The starting design is a 63-residue minibinder modelled against the terminase small subunit from Oscillospiraceae, or possibly one domain of it.

Target sequence: MAGEQKRFARFFFYLRNLREAAMHTGARAEEAEDRGLELLHSAETEAELKKLEEADSDTLSYVKRGLNRIAFGAVNDAVKLVFDAENMTARDIMGMDLFNVSEIKISGKNVLEIKFFDRQKALEKLGELAPQLDGGGESKRLIESIYGRDGDSL

Starting design: SFLTVEEDEDGNPDPELNAEELFKELFEAREKLGPSAFKSPDAFFQSINDQIAAFVVEALKRR

Here is the predicted structure of the unmutated complex.
């Protein structure tokens, strides 16, 4: 049974980060990128990704993808950036997974201040969505709730 | 706007990116122009990530 490949495919579909998807299926950090590449190229992973891509392409799909990336994505690259940016090339930075950064400010003293999206809030929203993911009409309002605090319609 | 530049006490620029606002602006653009505004959902989310990374690269060049 290729349950590992199916789990990897679901994590990769939502996270788009090889290292993180592999680690969520059991890989150790130092092996995760290589293991992720191995899993990505398996036939079962490719089949599952195609199935997931075909399942939903509307506004709710965007919300679900964004929420999953916030809820389960890593912040490791952003943390490394705060402490080690001076030793990184532009190519290094452009390859980082910074999606969970909600705000970033760089002071005149070259100090990076980073805020992250609220992971617990994203998990709660996914739980609230689970019964409604196949046809809800409030996808835009949900997007606004995830990325702002002004929405009362949820 | 999702990009701002404020000054600290000494008058030095403190550039800031608000990714919540960036997402809202890109999502509104998608809705206005239709689903074809981005080649795929992956391209949409990648654009958000790329703009955050590019902001960092550009801001650090001024060191």
């Amino acid at each position: 049974m290729a349950g590992e490949q199916k789990r990897f495919a679901r994590f990769f579909f939502y996270l788009r980060n090889l290292r993180e998807a592999a680690m969520h299926t059991g890989a150790r950090a130092e092996e995760a990128e290589d293991r992720g590449l191995e899993l990505l190229h398996s036939a079962e992973t490719e089949a599952e990704l195609k199935k997931l891509e075909e399942a939903d392409s509307d506004t709710l799909s965007y919300v679900k993808r964004g929420l999953n990336r916030i809820a389960f994505g890593a912040v490791n690259d952003a943390v490394k950036l705060v402490f080690d940016a001076e030793n990184m090339t532009a190519r290094d930075i452009m390859g980082m997974d910074l999606f969970n950064v909600s705000e970033i400010k760089i002071s005149g003293k070259n100090v990076l201040e980073i805020k992250f999206f609220d992971r617990q809030k994203a998990l709660e929203k996914l739980g609230e969505l689970a019964p409604q993911l196949d046809g809800g009409g409030e996808s835009k309002r949900l997007i606004e709730s995830i990325y702002g605090r002004d929405g009362d319609s949820l | 706007s999702f990009l701002t530049v404020e000054e600290d006490e000494d008058g030095n620029p403190d550039p800031e990116l608000n990714a919540e606002e960036l997402f809202k602006e890109l999502f509104e653009a998608r809705e206005k122009l239709g689903p074809s505004a981005f080649k795929s959902p992956d391209a949409f989310f990648q654009s958000i990530n790329d703009q955050i990374a590019a902001f960092v690269v550009e801001a650090l060049k001024r060191r």

The binder lays a strand alongside the target's I104 to I106, pairing backbone to backbone. Its first helix reaches the target's Y62 and F117, while its second runs from Y62 past F99 to a hydrophobic patch around I93. All structures and outcomes here are computer predictions, not measurements. Each variant is built on the current lead, initially the starting design, and compared with it.

Q: In which direction do N12→M and D14→F push predicted binding?

A: Downward, so the lead stands. Binder position 12 has no steady contact either way. On the strand, D14 lies against the target's K105 and S107, whereas phenylalanine meets K105 and I106, and the binder's D42 loses its salt bridge to the target's R65. Removing a negative charge beside a lysine may be part of the cost.

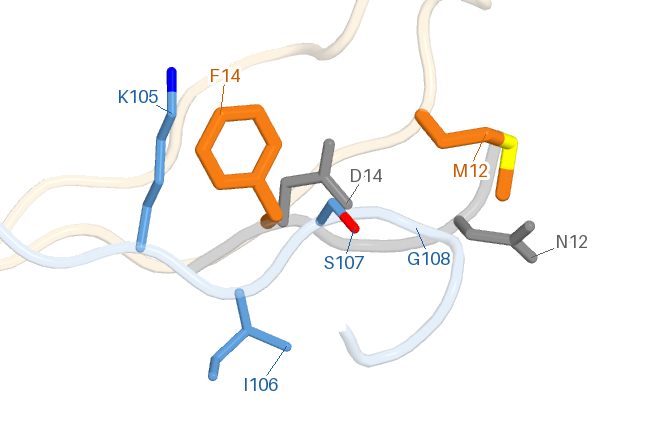
D14→F and N12→M near the target's K105, I106, S107 and G108, with old side chains gray, new ones orange and target residues blue. Throughout, dashed lines are the polar contacts of just the one model drawn; a bond that most other predictions lack is treated as absent in the text.

Q: If we swap in R30→I and F44→A, does the modelled binder hold the target any differently?

A: Yes, it is predicted to hold on better, and this becomes the current lead. In the first helix, isoleucine gives up R30's hydrogen bond to the target's Y62 but rests against both Y62 and T59. In the second, alanine only grazes the tyrosine that F44 leaned on. The binder's L26 now reaches Y62, and its F23 meets the target's F99 and F117. Smaller nonpolar side chains may let the helices settle closer, though neither substitution is tested alone.

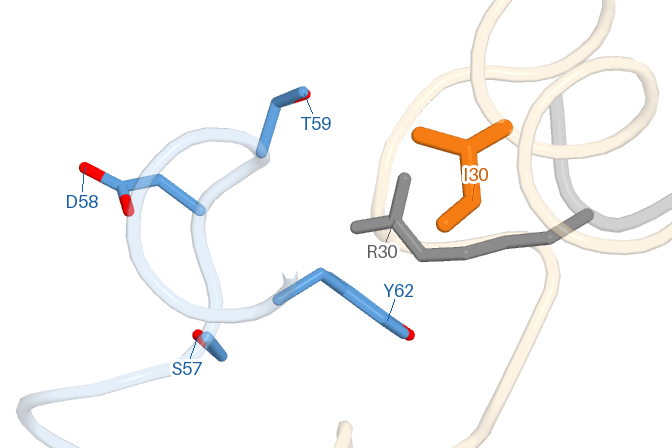
R30→I beside the target's S57, D58, T59 and Y62.

Q: Could you tell me whether P13→W with A54→E is likely to hurt the interaction?

A: Yes, it likely hurts, and both are dropped. The binder's P13 brushes the target's I106 to G108, while tryptophan finds no steady partner. Glutamate at 54 makes fuller contact with the target's M94, but a charge is a poor match for methionine. The binder's D14 also slips off the target's K105, which suggests a disturbed strand.

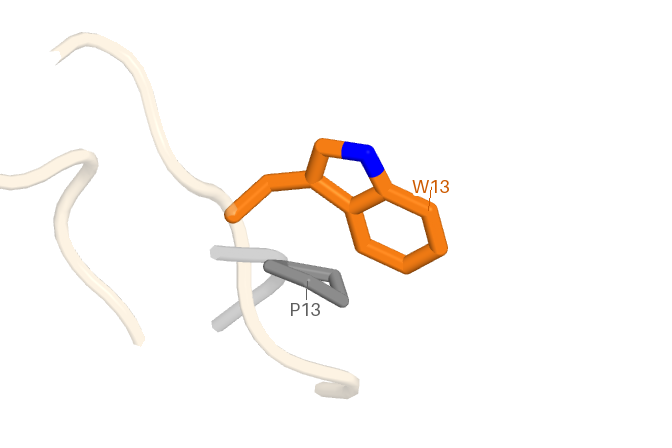
P13→W, with the old binder laid onto the new pose and no target residue near enough to draw.

Q: Should the variant with D14→E and E20→R be considered a downgrade from the current lead?

A: No, it is a predicted upgrade and takes over as lead. The longer glutamate keeps D14's contacts, including a hydrogen bond to the target's G108 backbone, and adds a salt bridge to K105. Arginine at 20, in the first helix, still lies against the target's F117 and forms a salt bridge with E103. Each complements a charge on the target's strand, so either or both could be responsible.

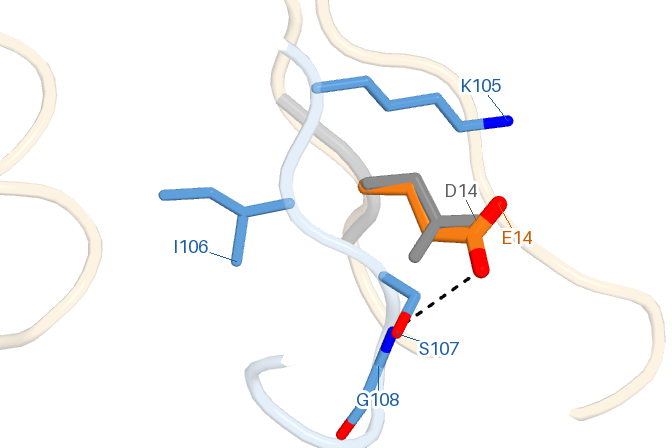
D14→E beside the target's K105, I106, S107 and G108.

Q: If A19→Q and F27→L were made, would predicted binding suffer?

A: Yes, badly, so neither is kept. Glutamine preserves A19's backbone pairing with the target's S102 and adds hydrogen bonds to the F99 and V101 backbone. Further along the first helix, leucine keeps F27's contact with the target's V63 but loses Y62, and the binder's P35 lets go of that tyrosine too. Weaker enclosure of Y62 may outweigh the new bonds.

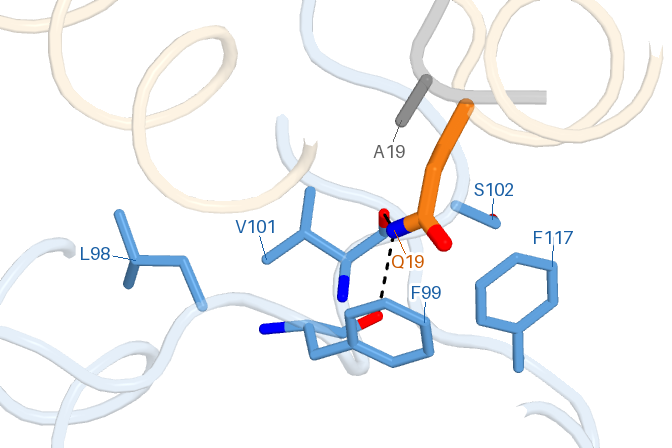
A19→Q among the target's L98, F99, V101, S102 and F117.

Q: Is D42→G with F45→L something I'd regret ordering, going by the predictions?

A: No, modelled binding improves, and both are carried forward. Early in the second helix, D42 only skims the target's R65, whereas glycine makes a backbone hydrogen bond to E53. Leucine keeps F45's contacts with the target's R65, G66 and F99 but leaves Y62, which the binder's A44 now meets. The binder's Q46 also gains a hydrogen bond to the target's R69. Shedding bulk, and an acid near E53, plausibly seats this helix better.

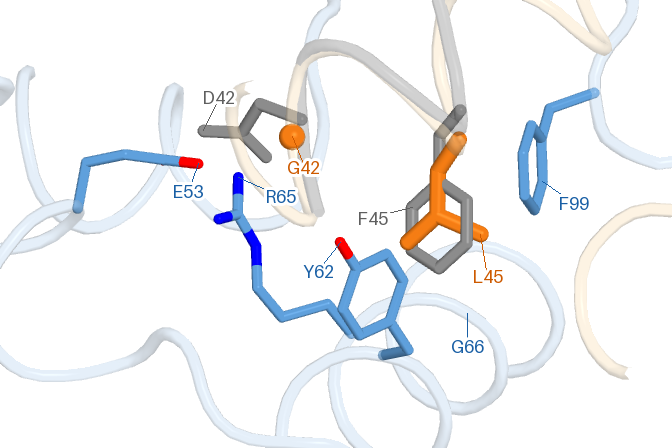
F45→L and D42→G near the target's E53, Y62, R65, G66 and F99, with the old binder laid onto the new pose.

Q: Which way do F38→Q and N49→A move computed binding?

A: Steeply downward, leaving the lead unchanged. Midway along the second helix, N49 hydrogen-bonds to the target's R69 and to the backbone of M96, L98 and F99. Alanine has no amide to do this and merely touches F99. In the binder's loop, glutamine gives up F38's contact with the target's Y62. A polar anchor and an aromatic contact vanish together, so their costs cannot be separated.

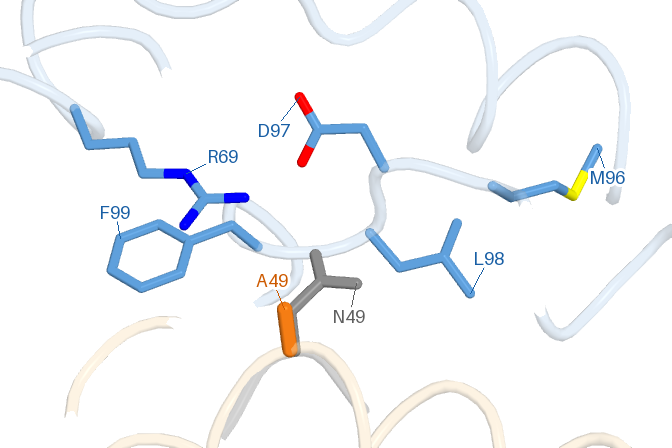
N49→A facing the target's R69 and M96 to F99.

Q: With E16→W and F55→S swapped in, does the predicted hold change?

A: Yes, it loosens greatly, and the variant is set aside. Tryptophan on the binder's strand lies across the target's E103 and K105 and removes an acid close to E103, which looks helpful. But serine in the second helix loses F55's contact with the target's I104 and I106. Uncovering those isoleucines is the likelier source of harm.

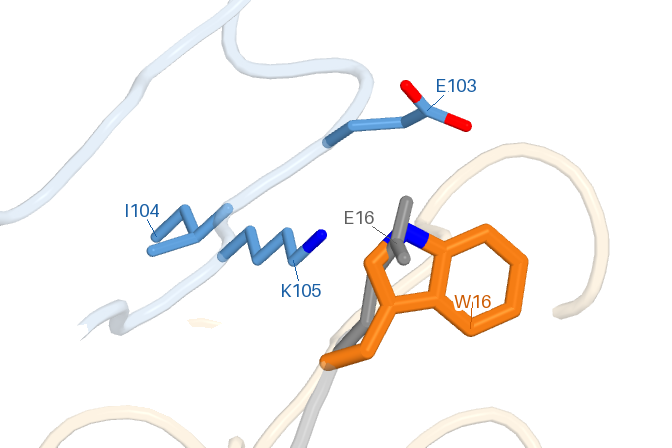
E16→W beside the target's E103, I104 and K105.

Q: Might L17→T with F23→W be expected to hurt the interaction?

A: Yes, it is expected to hurt a great deal, so the lead stays. Threonine retains L17's backbone pairing and contact with the target's I104. Tryptophan retains F23's contacts with the target's F99 and F117 and adds G66. The binder's E14, I52 and L60 each lose a contact, perhaps because the larger ring shifts the fit, but the local contacts do not explain so large a drop.

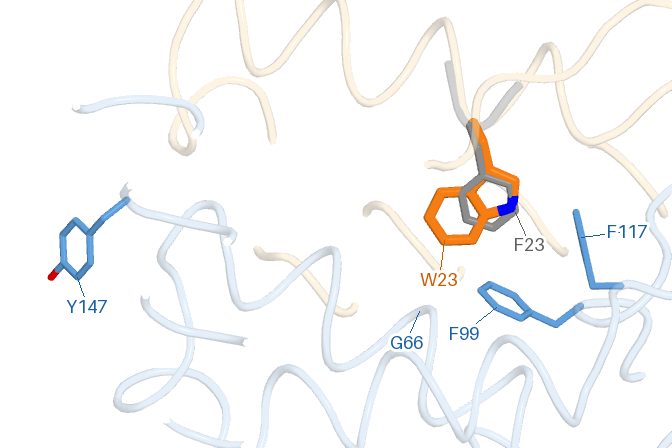
F23→W among the target's G66, F99, F117 and Y147.

Q: Would F27→R with R62→Y count as a step down from the current lead?

A: Yes, it is a predicted downgrade and is not kept. Arginine loses F27's contacts with the target's Y62 and V63, a surface better suited to an uncharged ring. Near the binder's end, R62 hydrogen-bonds to the target's E86 backbone and lies along A90 and I93, while tyrosine there makes no lasting contact. Either loss could account for the result.

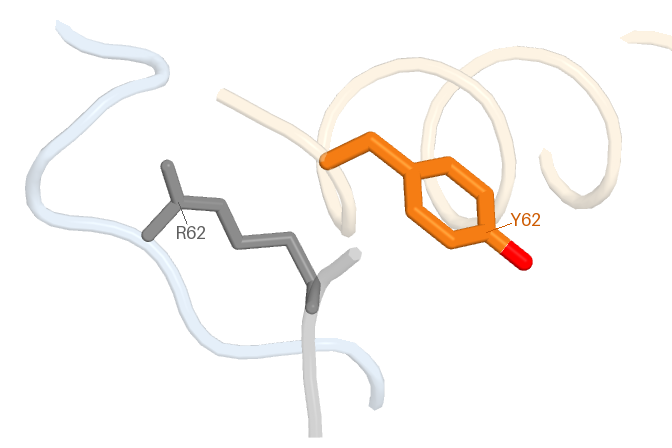
R62→Y, with the old binder laid onto the new pose and no target residue close enough to show.

Q: Would modelled binding suffer under N49→Q and A54→G?

A: Yes, it would, and the lead holds. Glutamine keeps N49's hydrogen bonds to the target's M96, L98 and F99 backbone, but loses the one to R69 and leans on D97 instead of L98. Binder position 54 only grazes the target's M94 either way. The longer amide may fit less exactly, or glycine may destabilize the helix.

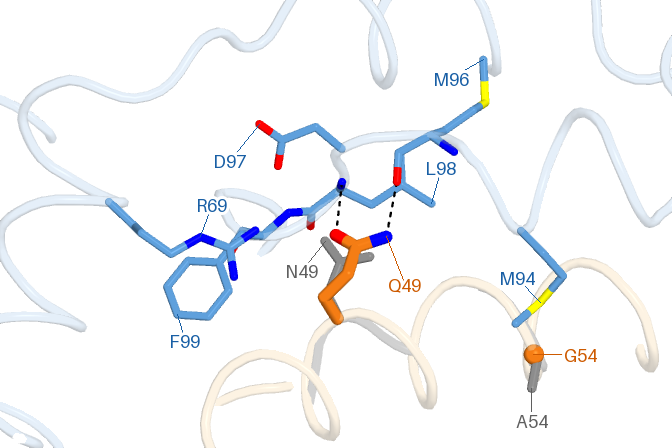
N49→Q and A54→G near the target's R69, M94 and M96 to F99.

Q: Would the predictions make me regret ordering S40→D with F55→Y?

A: Probably, since computed binding gets much worse, and both are discarded. In the binder's loop, S40 hydrogen-bonds to the target's E53, and aspartate replaces that bond with a clash of like charges. Tyrosine keeps F55's contacts and adds a hydrogen bond to the target's I106 backbone, yet the binder's E14 loses its salt bridge to K105. Both repulsion and a displaced strand are plausible causes.

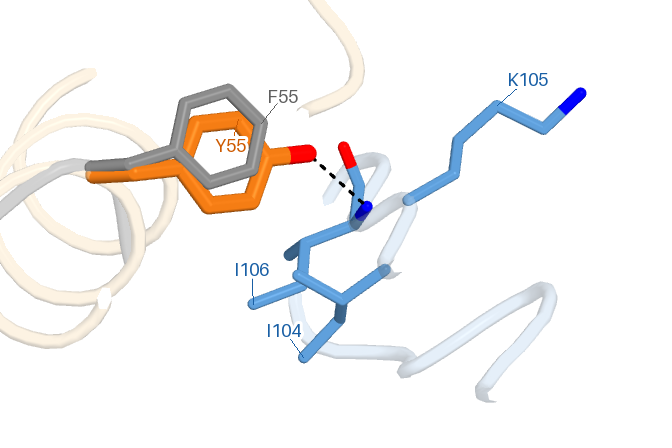
F55→Y against the target's I104, K105 and I106.

Q: In which direction do P15→D and N49→M send predicted binding?

A: Sharply downward, so neither is adopted. Aspartate keeps the strand's backbone pairing with the target's I106 but loses the proline ring's nonpolar contact with it. Methionine lies along the target's D97 to F99 without any of N49's hydrogen bonds. Filling this space seems a poor substitute for satisfying its polar groups, though position 15 may share the blame.

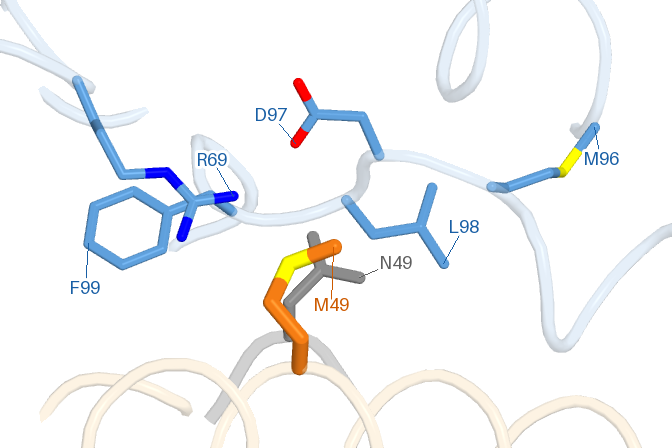
N49→M facing the target's R69 and M96 to F99.

Q: If we bring in P41→Y and L60→M, is the modelled grip any different?

A: Yes, it is far weaker, and the lead remains. At the start of the second helix, tyrosine trades P41's contact with the target's S61 for D58 and T59, bonding to the T59 backbone. However, the binder's P35, F38 and A44 all lose their hold on the target's Y62, which suggests crowding. At the helix's other end, methionine gives up L60's contacts with the target's I106 and L112 and meets A85.

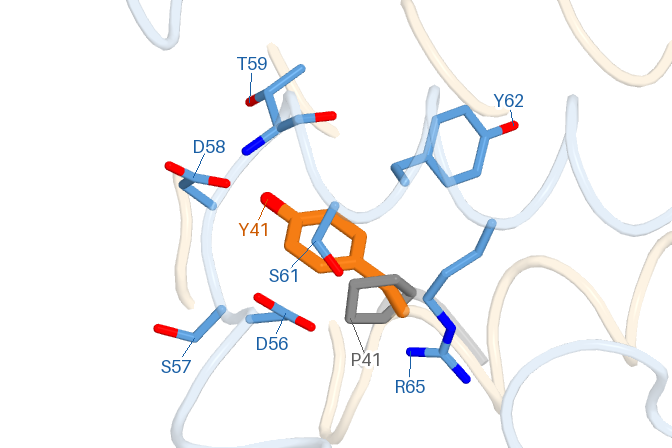
P41→Y near the target's D56 to T59, S61, Y62 and R65.

Q: Are R20→N and S40→K likely to harm the interaction?

A: Yes, the predicted harm is large, so both are left behind. Asparagine is short and neutral, losing R20's salt bridge to the target's E103 and hydrogen bond to S102, and hardly reaching F117. Lysine might seem a natural partner for the target's E53, but it only brushes it, and S40's hydrogen bond is gone. An opposite charge apparently needs the right geometry too.

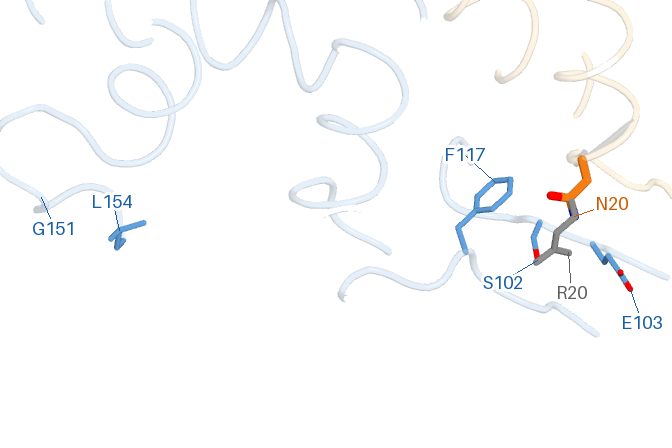
R20→N near the target's S102, E103, F117, G151 and L154.

Q: Should we regard L17→F with F27→I as a downgrade?

A: Yes, it is a downgrade in the model, and the lead is retained. Phenylalanine keeps the strand's backbone pairing but loses L17's side-chain contact with the target's I104. Isoleucine still touches the target's Y62 and V63, as F27 does, while the binder's F23 leaves F117 and its F38 leaves Y62. Shape appears to matter even when hydrophobic character is preserved.

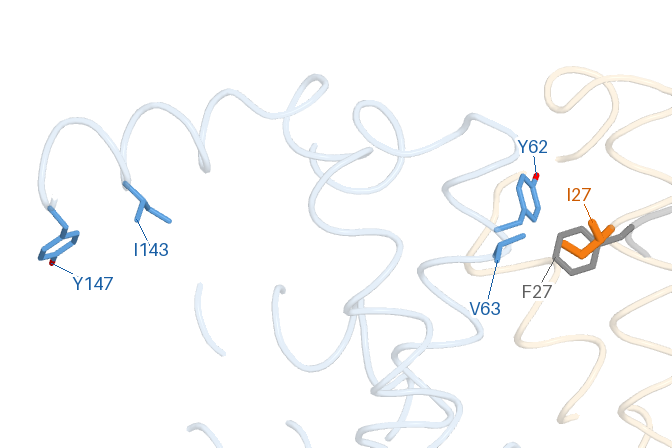
F27→I beside the target's Y62, V63, I143 and Y147.

Q: If L26→Y and S40→I were made, would binding be expected to suffer?

A: Yes, severely in the prediction, and neither is kept. The variant cannot be placed on the target with confidence, so its contacts are unknown. In the lead, L26 rests on the target's Y62 and S40 bonds to E53. Tyrosine might crowd the former site, and isoleucine has no hydroxyl for the latter.

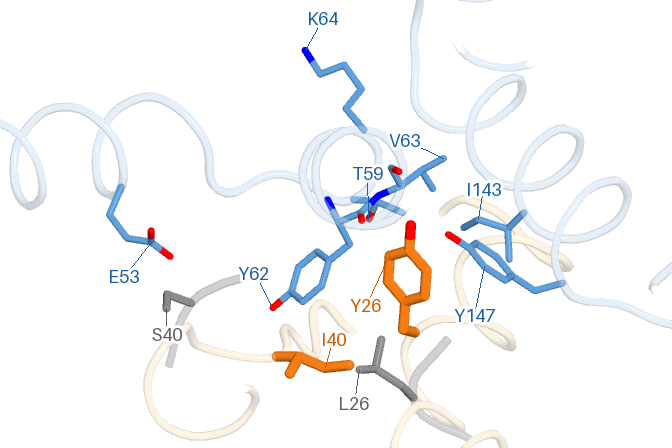
L26→Y and S40→I, with the variant laid onto the earlier design's pose, near the target's E53, T59, Y62, V63 and K64.

The best design overall carries D14→E, E20→R, R30→I, D42→G, F44→A and F45→L. It is predicted to bind far better than the starting design, with a confidently modelled interface.

Final design: SFLTVEEDEDGNPEPELNARELFKELFEAIEKLGPSAFKSPGAALQSINDQIAAFVVEALKRR

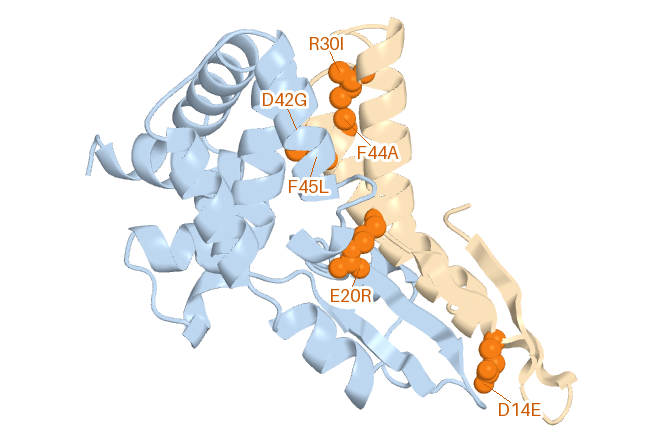
The whole final complex, with the target pale blue, the binder pale orange and side chains that differ from the start as orange spheres.

Because substitutions come in pairs, preferences at single positions remain inferences. Along the target's strand, the predictions favor backbone pairing through binder positions 15, 17 and 19, with glutamate at 14 for the target's K105 and arginine at 20 for its E103. The binder's P15, L17, F55 and L60 supply nonpolar cover for the target's I104 and I106.

Around the target's Y62, they favor a close hydrophobic shell of the binder's L26, F27, I30 and F38, with compact P41 and A44. Nearby, small S40 and G42 bond to the target's E53, while the binder's F23 and L45 cover F99. Asparagine is the preferred side chain at 49, bonding to both the target's R69 and its loop backbone. The binder's A53, V56 and V57, untested here, cover the patch around the target's I93, with the binder's R62 alongside.

The predictions argue against charge or bulk at binder position 40, larger rings at 23, 26 or 41, and replacing F27, N49 or F55. They also caution against gaining a new hydrogen bond at the expense of the surrounding fit.